# Designing a minibinder against a Nocardia ester cyclase

The target is an ester cyclase from Nocardia.

Target sequence: MQQEQNKATFKLLHDVVGTGDTELISKTIHEITQPDAILNVPFPVDHPGAAGLEQIMRAFVTGYPDIKLDVVDMIAEGDKVVGRTVVTGTNDGAFLGRPATGKAVRYNEIFIMRFTDGRIAEVWGVADTLTQLIQLGVVTL

Starting binder sequence: SKKDILKPFNFIIPGKDEDGNEAIIPFRKPSKEDKKKLFELQEEFKEDGQVKITKERLEEMKKYAPNAILLVKKDGKVKAYDLN

The two are predicted to dock like this:
Amino acid sequence: MQQEQNKATFKLLHDVVGTGDTELISKTIHEITQPDAILNVPFPVDHPGAAGLEQIMRAFVTGYPDIKLDVVDMIAEGDKVVGRTVVTGTNDGAFLGRPATGKAVRYNEIFIMRFTDGRIAEVWGVADTLTQLIQLGVVTL
Amino acid sequence: SKKDILKPFNFIIPGKDEDGNEAIIPFRKPSKEDKKKLFELQEEFKEDGQVKITKERLEEMKKYAPNAILLVKKDGKVKAYDLN
């Protein structure tokens, strides 16, 4: 069923990033993402579509070479999938213009993806960036 | 009529390997006939709602998968295997 394939595509995106293989990541993202996909995301992007999503995932792989994106919950309704992902990794590379801290992170994110013809057409979501930045020592409450 | 212009160019089978590790097999642009076969195998190989990917079952799926890869997640680490 298309909802089950949409959930599988959501999971594939997160699993392929966990390989750390940037060529495979790029190829997979461009195969599963519309070139004009709308990215309503809490990360800086310079491009719409697959290119923008690739930029984001490359930034994470650079900053966290051991990144894990564990999809722990998914709900499908109509043409949308909502997923909760636990992000873990060690900040051993530069991330979004900040030098590596060497510190580990573990935080949640929740993203909604709308699919057309089995490919990602629109993304919304939030990440627990406050927890991430506290763990990195960038923010102190 | 269906709009075939923007067909899904992937068919993806999530499951678990023989050791219980999460696994996923994205099939790149299978033919219509191969996609039908892969869907049938996916349903045949389900155990408790989840595909069990054994060595024998993988060999069967590979017959319809000229461009497939296997991703296996073990201890949070994901490794990719080319199935060609």

All structures here are computed, and every effect on binding is a prediction drawn from them, not a measurement.

1. The starting design is the first template, the best design so far against which a candidate is judged. What does Val78Arg, in the binder's fourth strand, do to it? Predicted affinity decreases sharply. Val78 rests against the target's Gly18 and Thr19. Arginine keeps those neighbors and forms salt bridges with target Asp15 and Asp70, but binder Lys73 loses its own bridge to Asp15, while moving clear of the like charge of target Lys11. The arginine may be competing for acidic partners that are already served. The template keeps Val78.

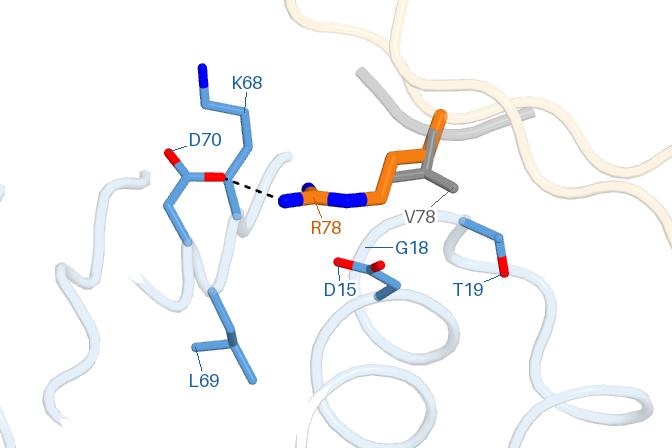
Val78Arg, with the old side chain in gray, the new one in orange, and target residues including Asp15, Gly18, Thr19 and Asp70 in blue. Dashes in these pictures mark polar contacts in a single prediction; only those that persist from model to model count as bonds in the text.

2. How does Leu71Tyr, in the binder's third strand, fare? This candidate is far less likely to bind, by the model. Leu71 lies against Asp15 and Val16 on a target helix. With tyrosine, the binder cannot be placed reliably, so there are no new contacts to interpret. One plausible reading is that the rigid ring is too large for the space leucine fills. The change is dropped.

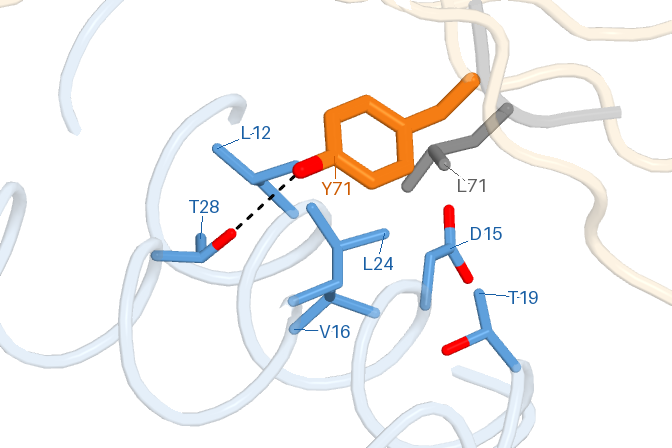
Leu71Tyr, shown with target residues including Leu12, Asp15, Val16 and Thr19.

3. What follows from Ile12Leu in the binder's first strand? The result is expected to be a much weaker binder. Ile12 makes a backbone hydrogen bond to target Gln5 and nestles against target Ala8, Thr9 and Leu12. The leucine version yields no trustworthy arrangement of the complex. Since the side chains match in size and differ in branching, the site probably depends on isoleucine's shape, or on the preference of beta-branched residues for strands. Ile12 stays.

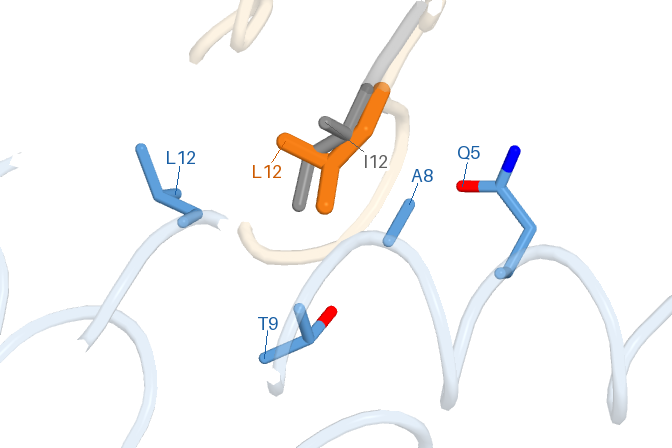
Ile12Leu beside the target's Gln5, Ala8, Thr9 and Leu12.

4. What is the effect of Leu6Ser in the binder's first helix? Predicted affinity increases. Leu6 only grazes target Arg119, and serine has no lasting contact with the target, so the contacts at this position do not explain the gain. A small polar residue may simply suit a spot where leucine finds little to bury itself against. This candidate becomes the template.

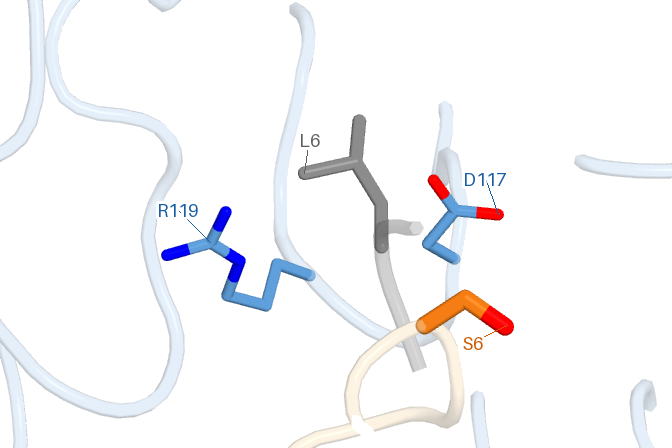
Leu6Ser with the target's Asp117 and Arg119.

5. How does the template respond to Pro8Gln/Phe9Pro/Val78Thr, which alters the loop before the binder's first strand as well as its fourth strand? The combination is favored by the calculation. Pro8 touches target Asp117, whereas Gln8 hydrogen-bonds to target Gln2 and Gln5 and leans on Gly118. Pro9 meets target Arg119, as Phe9 does in the template, and Thr78 keeps valine's place against target Gly18 and Thr19. Binder Ile5 and Lys7 also gain contact with target Met1 and Asp117, respectively. The new hydrogen bonds or a reshaped loop could be responsible, but no change is tested alone. All three pass into the new template.

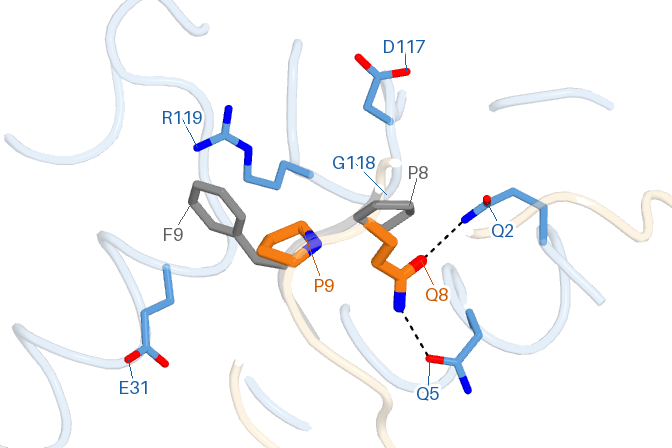
Pro8Gln and Phe9Pro among target residues including Gln2, Gln5, Asp117, Gly118 and Arg119.

6. What happens with Pro9Ser/Lys73Ala/Thr78Leu, spread over that loop and the binder's third and fourth strands? The calculation strongly disfavors it. Ser9 lets go of target Arg119, and Ala73 gives up lysine's salt bridges to target Asp15 and Asp70. Leu78 reaches Asp15 in addition to Gly18 and Thr19, but offers it no countercharge. Elsewhere, binder Glu22 loses its salt bridge to target Lys11, Gln8 its hydrogen bond to target Gln5, and Lys7 its contact with target Asp117. The lost charge pairs are a likely cost, though the blame cannot be divided among the changes. None is kept.

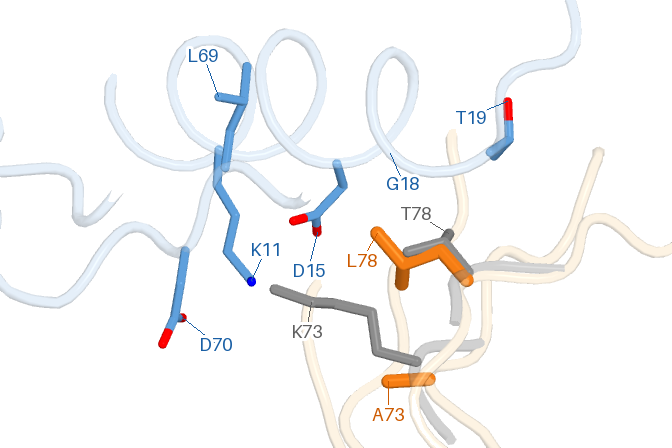
Thr78Leu and Lys73Ala near target residues including Lys11, Asp15, Gly18, Thr19 and Asp70.

7. Where does Gln8Leu, in the binder's loop, leave the design? Predicted affinity is about the same. Leucine still touches target Gln5, but loses glutamine's hydrogen bonds to Gln2 and Gln5 and its contact with Gly118. Meanwhile binder Asn10 gains a hydrogen bond to the backbone of target Glu31. Either this compensates, or the glutamine's bonds are worth little, as is common where water can replace them. The template retains Gln8.

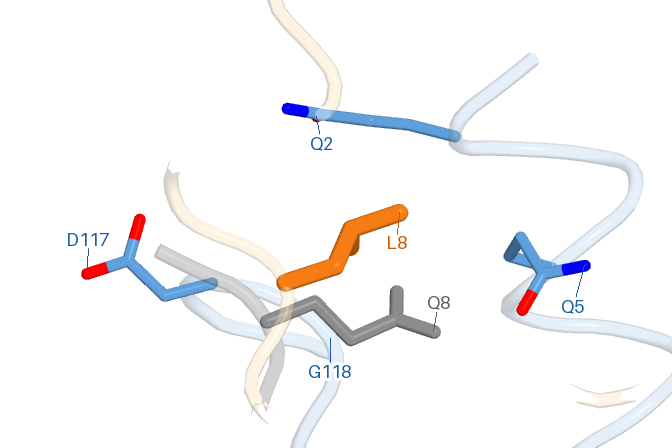
Gln8Leu with the target's Gln2, Gln5, Asp117 and Gly118.

8. What comes of Ile5Val in the binder's first helix? The calculation has no real preference. Ile5 sits against target Met1, while the shorter valine merely brushes target Gln2. Chain ends are often mobile, which may be why contact with the target's first residue counts for little. Ile5 remains.

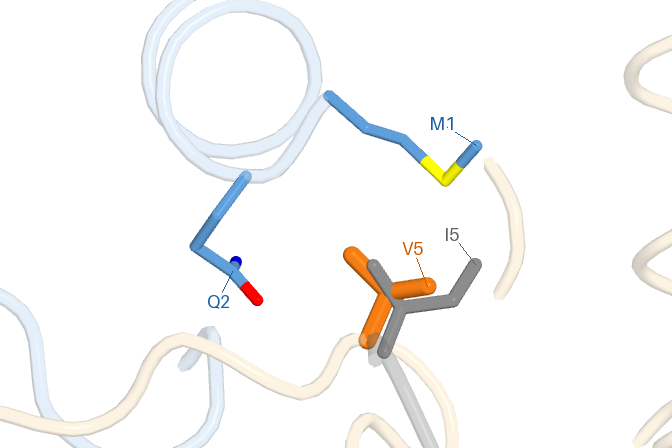
Ile5Val next to the target's Met1 and Gln2.

9. How does Phe39Tyr, in the binder's second helix, compare with the template? It is about as likely to bind, by the model. Either ring touches target Met1, and the added hydroxyl finds no hydrogen-bonding partner on the target, so it appears to be tolerated without contributing. The change is not carried forward.

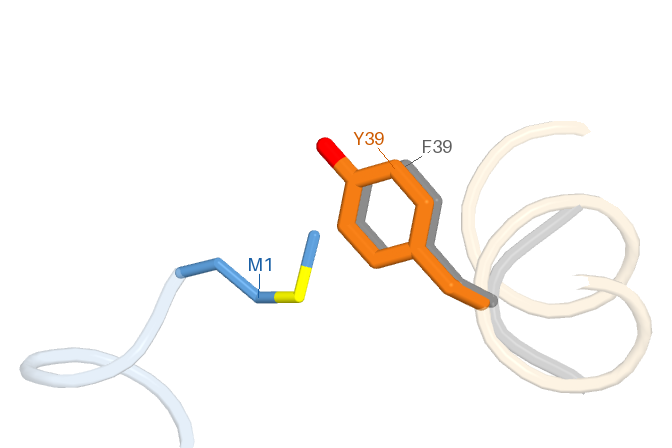
Phe39Tyr and the target's Met1.

10. What does Ile12Ala do in the binder's first strand? It brings a large decrease in predicted affinity. The backbone hydrogen bond to target Gln5 survives, but a methyl group cannot reach target Ala8, Thr9 and Leu12 as isoleucine does. Nearby, binder Lys7 leaves target Asp117, and Gln8 loses its hydrogen bond to target Gln5 and its contact with Gly118. Binder Glu22 also comes near the like charge of target Asp70. New hydrogen bonds from binder Asn10 and Lys73 to the target backbone do not make up the difference. Together with Ile12Leu, this suggests that both bulk and shape matter here, and the template keeps isoleucine.

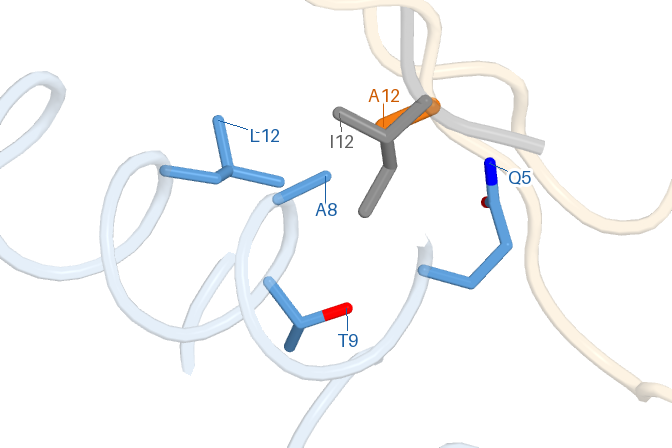
Ile12Ala alongside the target's Gln5, Ala8, Thr9 and Leu12.

11. What is the outcome of Pro26Phe in the binder's second strand? The candidate is expected to be a much stronger binder. Proline touches only target Leu12, whereas the phenyl ring extends across Leu12, Thr28, Glu31 and Ile32. Binder Asn10 also hydrogen-bonds to the backbone of target Glu31, though that bond appears in candidates 7 and 10 without a net gain. The larger side chain probably buries more nonpolar surface on the target's helices, and removing proline may also let the strand take a more regular shape. This is the new template.

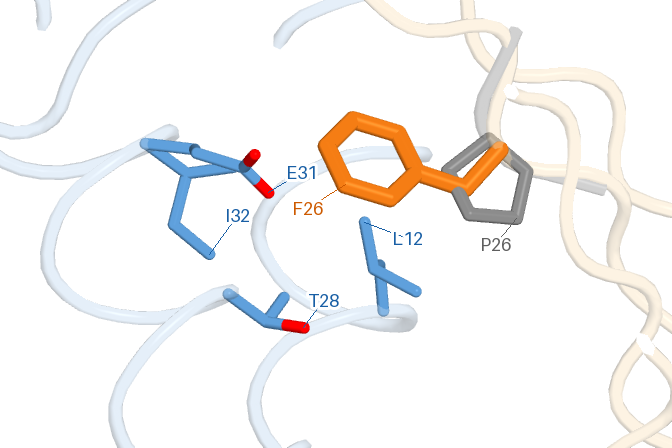
Pro26Phe with the target's Leu12, Thr28, Glu31 and Ile32.

12. How is Asp4Glu, in the binder's first helix, judged? It is neither favored nor disfavored to any clear degree. Aspartate hardly reaches target Gln2, and the longer glutamate makes fuller contact with it. The charge is the same and no hydrogen bond or salt bridge to the target forms, which may explain the indifference. Asp4 is retained.

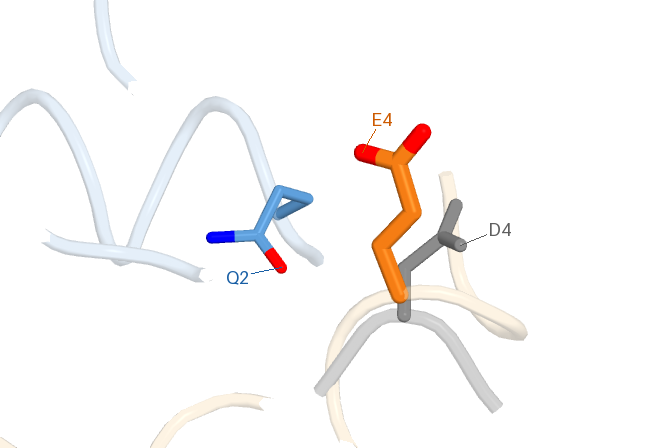
Asp4Glu beside the target's Gln2.

13. And Lys7His, in the same helix? Predicted affinity holds roughly steady. Both side chains lie against target Asp117, and with histidine present binder Gln8 touches that residue too. Lysine forms no salt bridge there, so replacing it with a mostly neutral ring presumably sacrifices little. The template is unchanged.

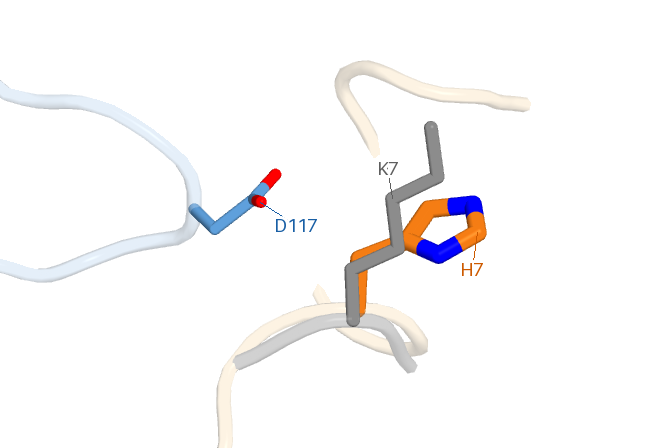
Lys7His next to the target's Asp117.

14. What results from Ile24Arg in the binder's second strand? The model finds this candidate less likely to bind. Ile24 covers target Lys11 and Leu12. Arginine keeps those contacts and adds a salt bridge to target Asp15, but brings its positive charge close to Lys11. Its neighbors shift as well: binder Leu71 trades target Asp15 for Leu12, Pro14 leaves target Ala8, Phe26 leaves target Thr28, and Glu22 approaches the like-charged Asp15. Repulsion and disturbed packing seem to outweigh the new bridge, and Ile24 stays.

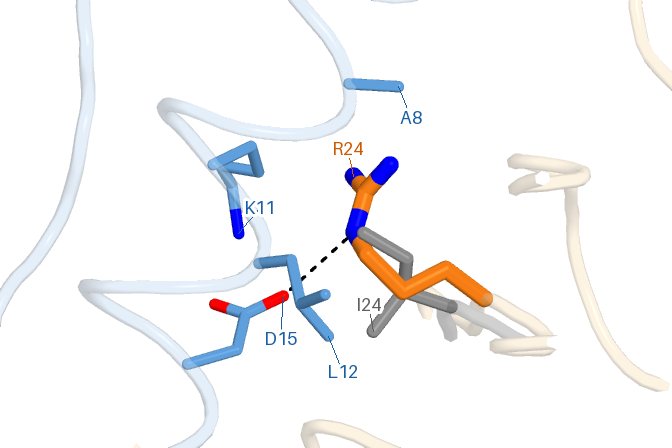
Ile24Arg among the target's Ala8, Lys11, Leu12 and Asp15.

15. How does Phe26Leu, further along that strand, turn out? It is expected to bind about as well as the template. Leucine touches only target Leu12, giving up the ring's reach to Thr28, Glu31 and Ile32. Proline also touches only Leu12, so those extra contacts cannot by themselves explain the large gain in candidate 11. What leucine and phenylalanine share may matter more: a sizable hydrophobic side chain and a backbone free of proline's constraints. Phe26 is kept.

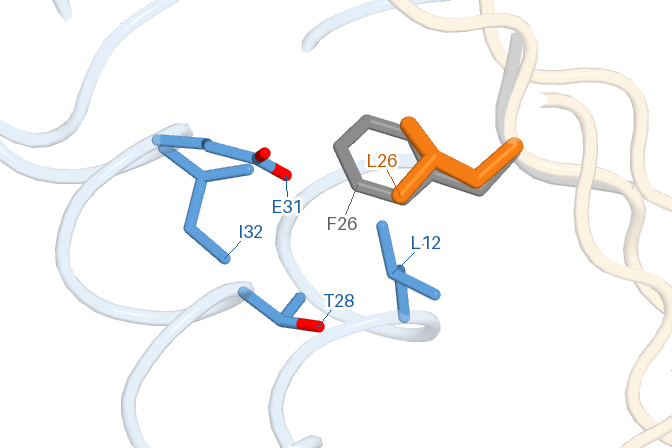
Phe26Leu with the target's Leu12, Thr28, Glu31 and Ile32.

16. What does the calculation make of Gln8Met in the binder's loop? It rates the candidate level with the template. Methionine lies along target Gln2, Gln5, Asp117 and Gly118, without glutamine's hydrogen bonds to Gln2 and Gln5. As leucine is tolerated too, this position appears to accept polar and nonpolar side chains alike. Gln8 remains.

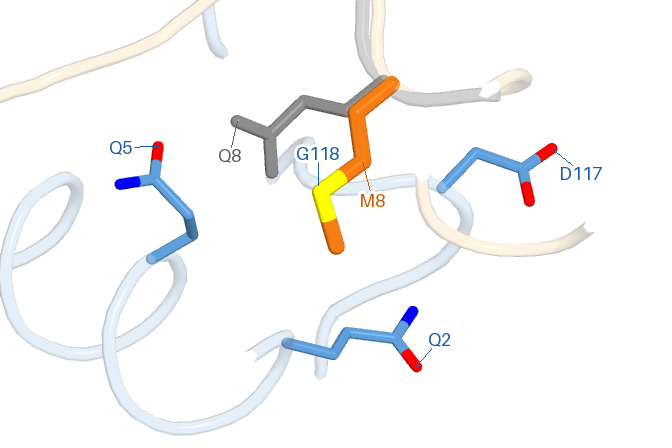
Gln8Met near the target's Gln2, Gln5, Asp117 and Gly118.

17. What about Ile5Leu in the binder's first helix? Predicted affinity scarcely moves. In this template Ile5 touches target Met1 and Gln2, and leucine keeps only Gln2. The same swap is very costly at binder position 12, which suggests that branching matters in a close fit and much less at a loose edge. The change is not adopted.

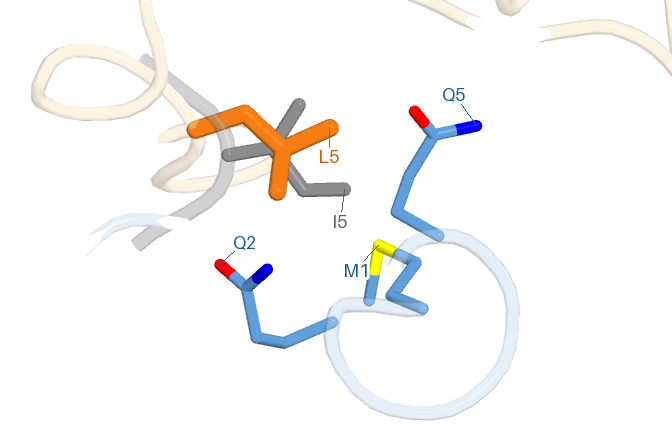
Ile5Leu beside the target's Met1, Gln2 and Gln5.

18. How does Phe11Leu/Phe39Tyr/Gln42Leu, in the binder's first strand and second helix, affect the design? A weaker binder is expected. Phe11 rests on target Gln5, which Leu11 only skims, and Leu42 loses the faint contact that Gln42 has with the same residue. Tyr39 meets target Met1 more fully than Phe39 does here, and binder Gln8 gains contact with target Asp117. Phe39Tyr alone is neutral on an earlier template, so suspicion falls on the other two changes, perhaps through poorer cover of Gln5, though their effects cannot be separated. The template stands.

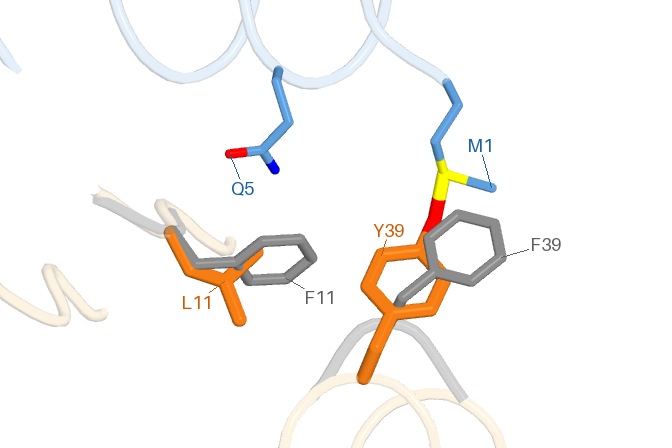
Phe11Leu and Phe39Tyr with the target's Met1 and Gln5.

The best design overall is candidate 11, which carries Leu6Ser/Pro8Gln/Phe9Pro/Pro26Phe/Val78Thr relative to the start. It is expected to be a much stronger binder than the starting design, and its interface is modeled with confidence.

Final binder sequence: SKKDISKQPNFIIPGKDEDGNEAIIFFRKPSKEDKKKLFELQEEFKEDGQVKITKERLEEMKKYAPNAILLVKKDGKTKAYDLN

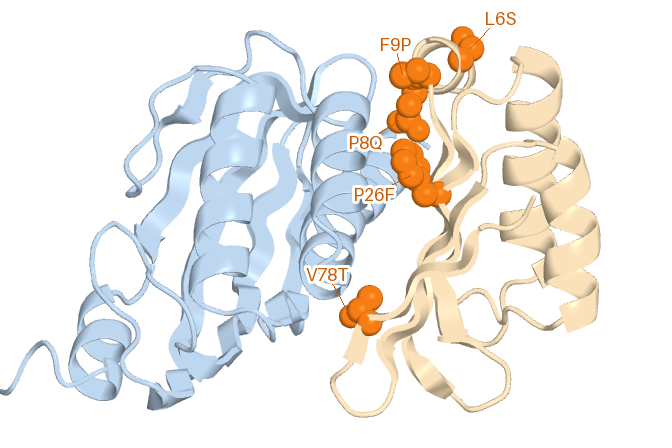
The whole final complex, with the target in pale blue, the binder in pale orange, and side chains that differ from the start as orange spheres.

Against this target, the predictions favor a binder whose strands lay well-fitted hydrophobic side chains along the target helix running through Gln5, Ala8, Leu12 and Val16. Binder position 12 does best with isoleucine, far ahead of leucine or alanine. Isoleucine is preferred to arginine at 24, and leucine is strongly preferred to tyrosine at 71. At 26, phenylalanine is far better than proline, and leucine serves about equally well. Phe11 is probably worth keeping against target Gln5, although it is changed only in combination.

Around this core, the favored design pairs binder Lys73 with target Asp15 and Asp70, Glu22 with target Lys11, and Arg28 with target Glu31, though none of these binder residues is tested alone. A compact valine or threonine at binder position 78 suits target Gly18 and Thr19, and serine is favored over leucine at 6. Binder positions 4, 5, 7, 8 and 39 tolerate the single changes tried, with little gained or lost. The predictions argue against reshaping or shrinking Ile12, putting a bulky ring at 71, and adding arginine at 24 or 78, where a new salt bridge to target Asp15 comes at the expense of existing contacts.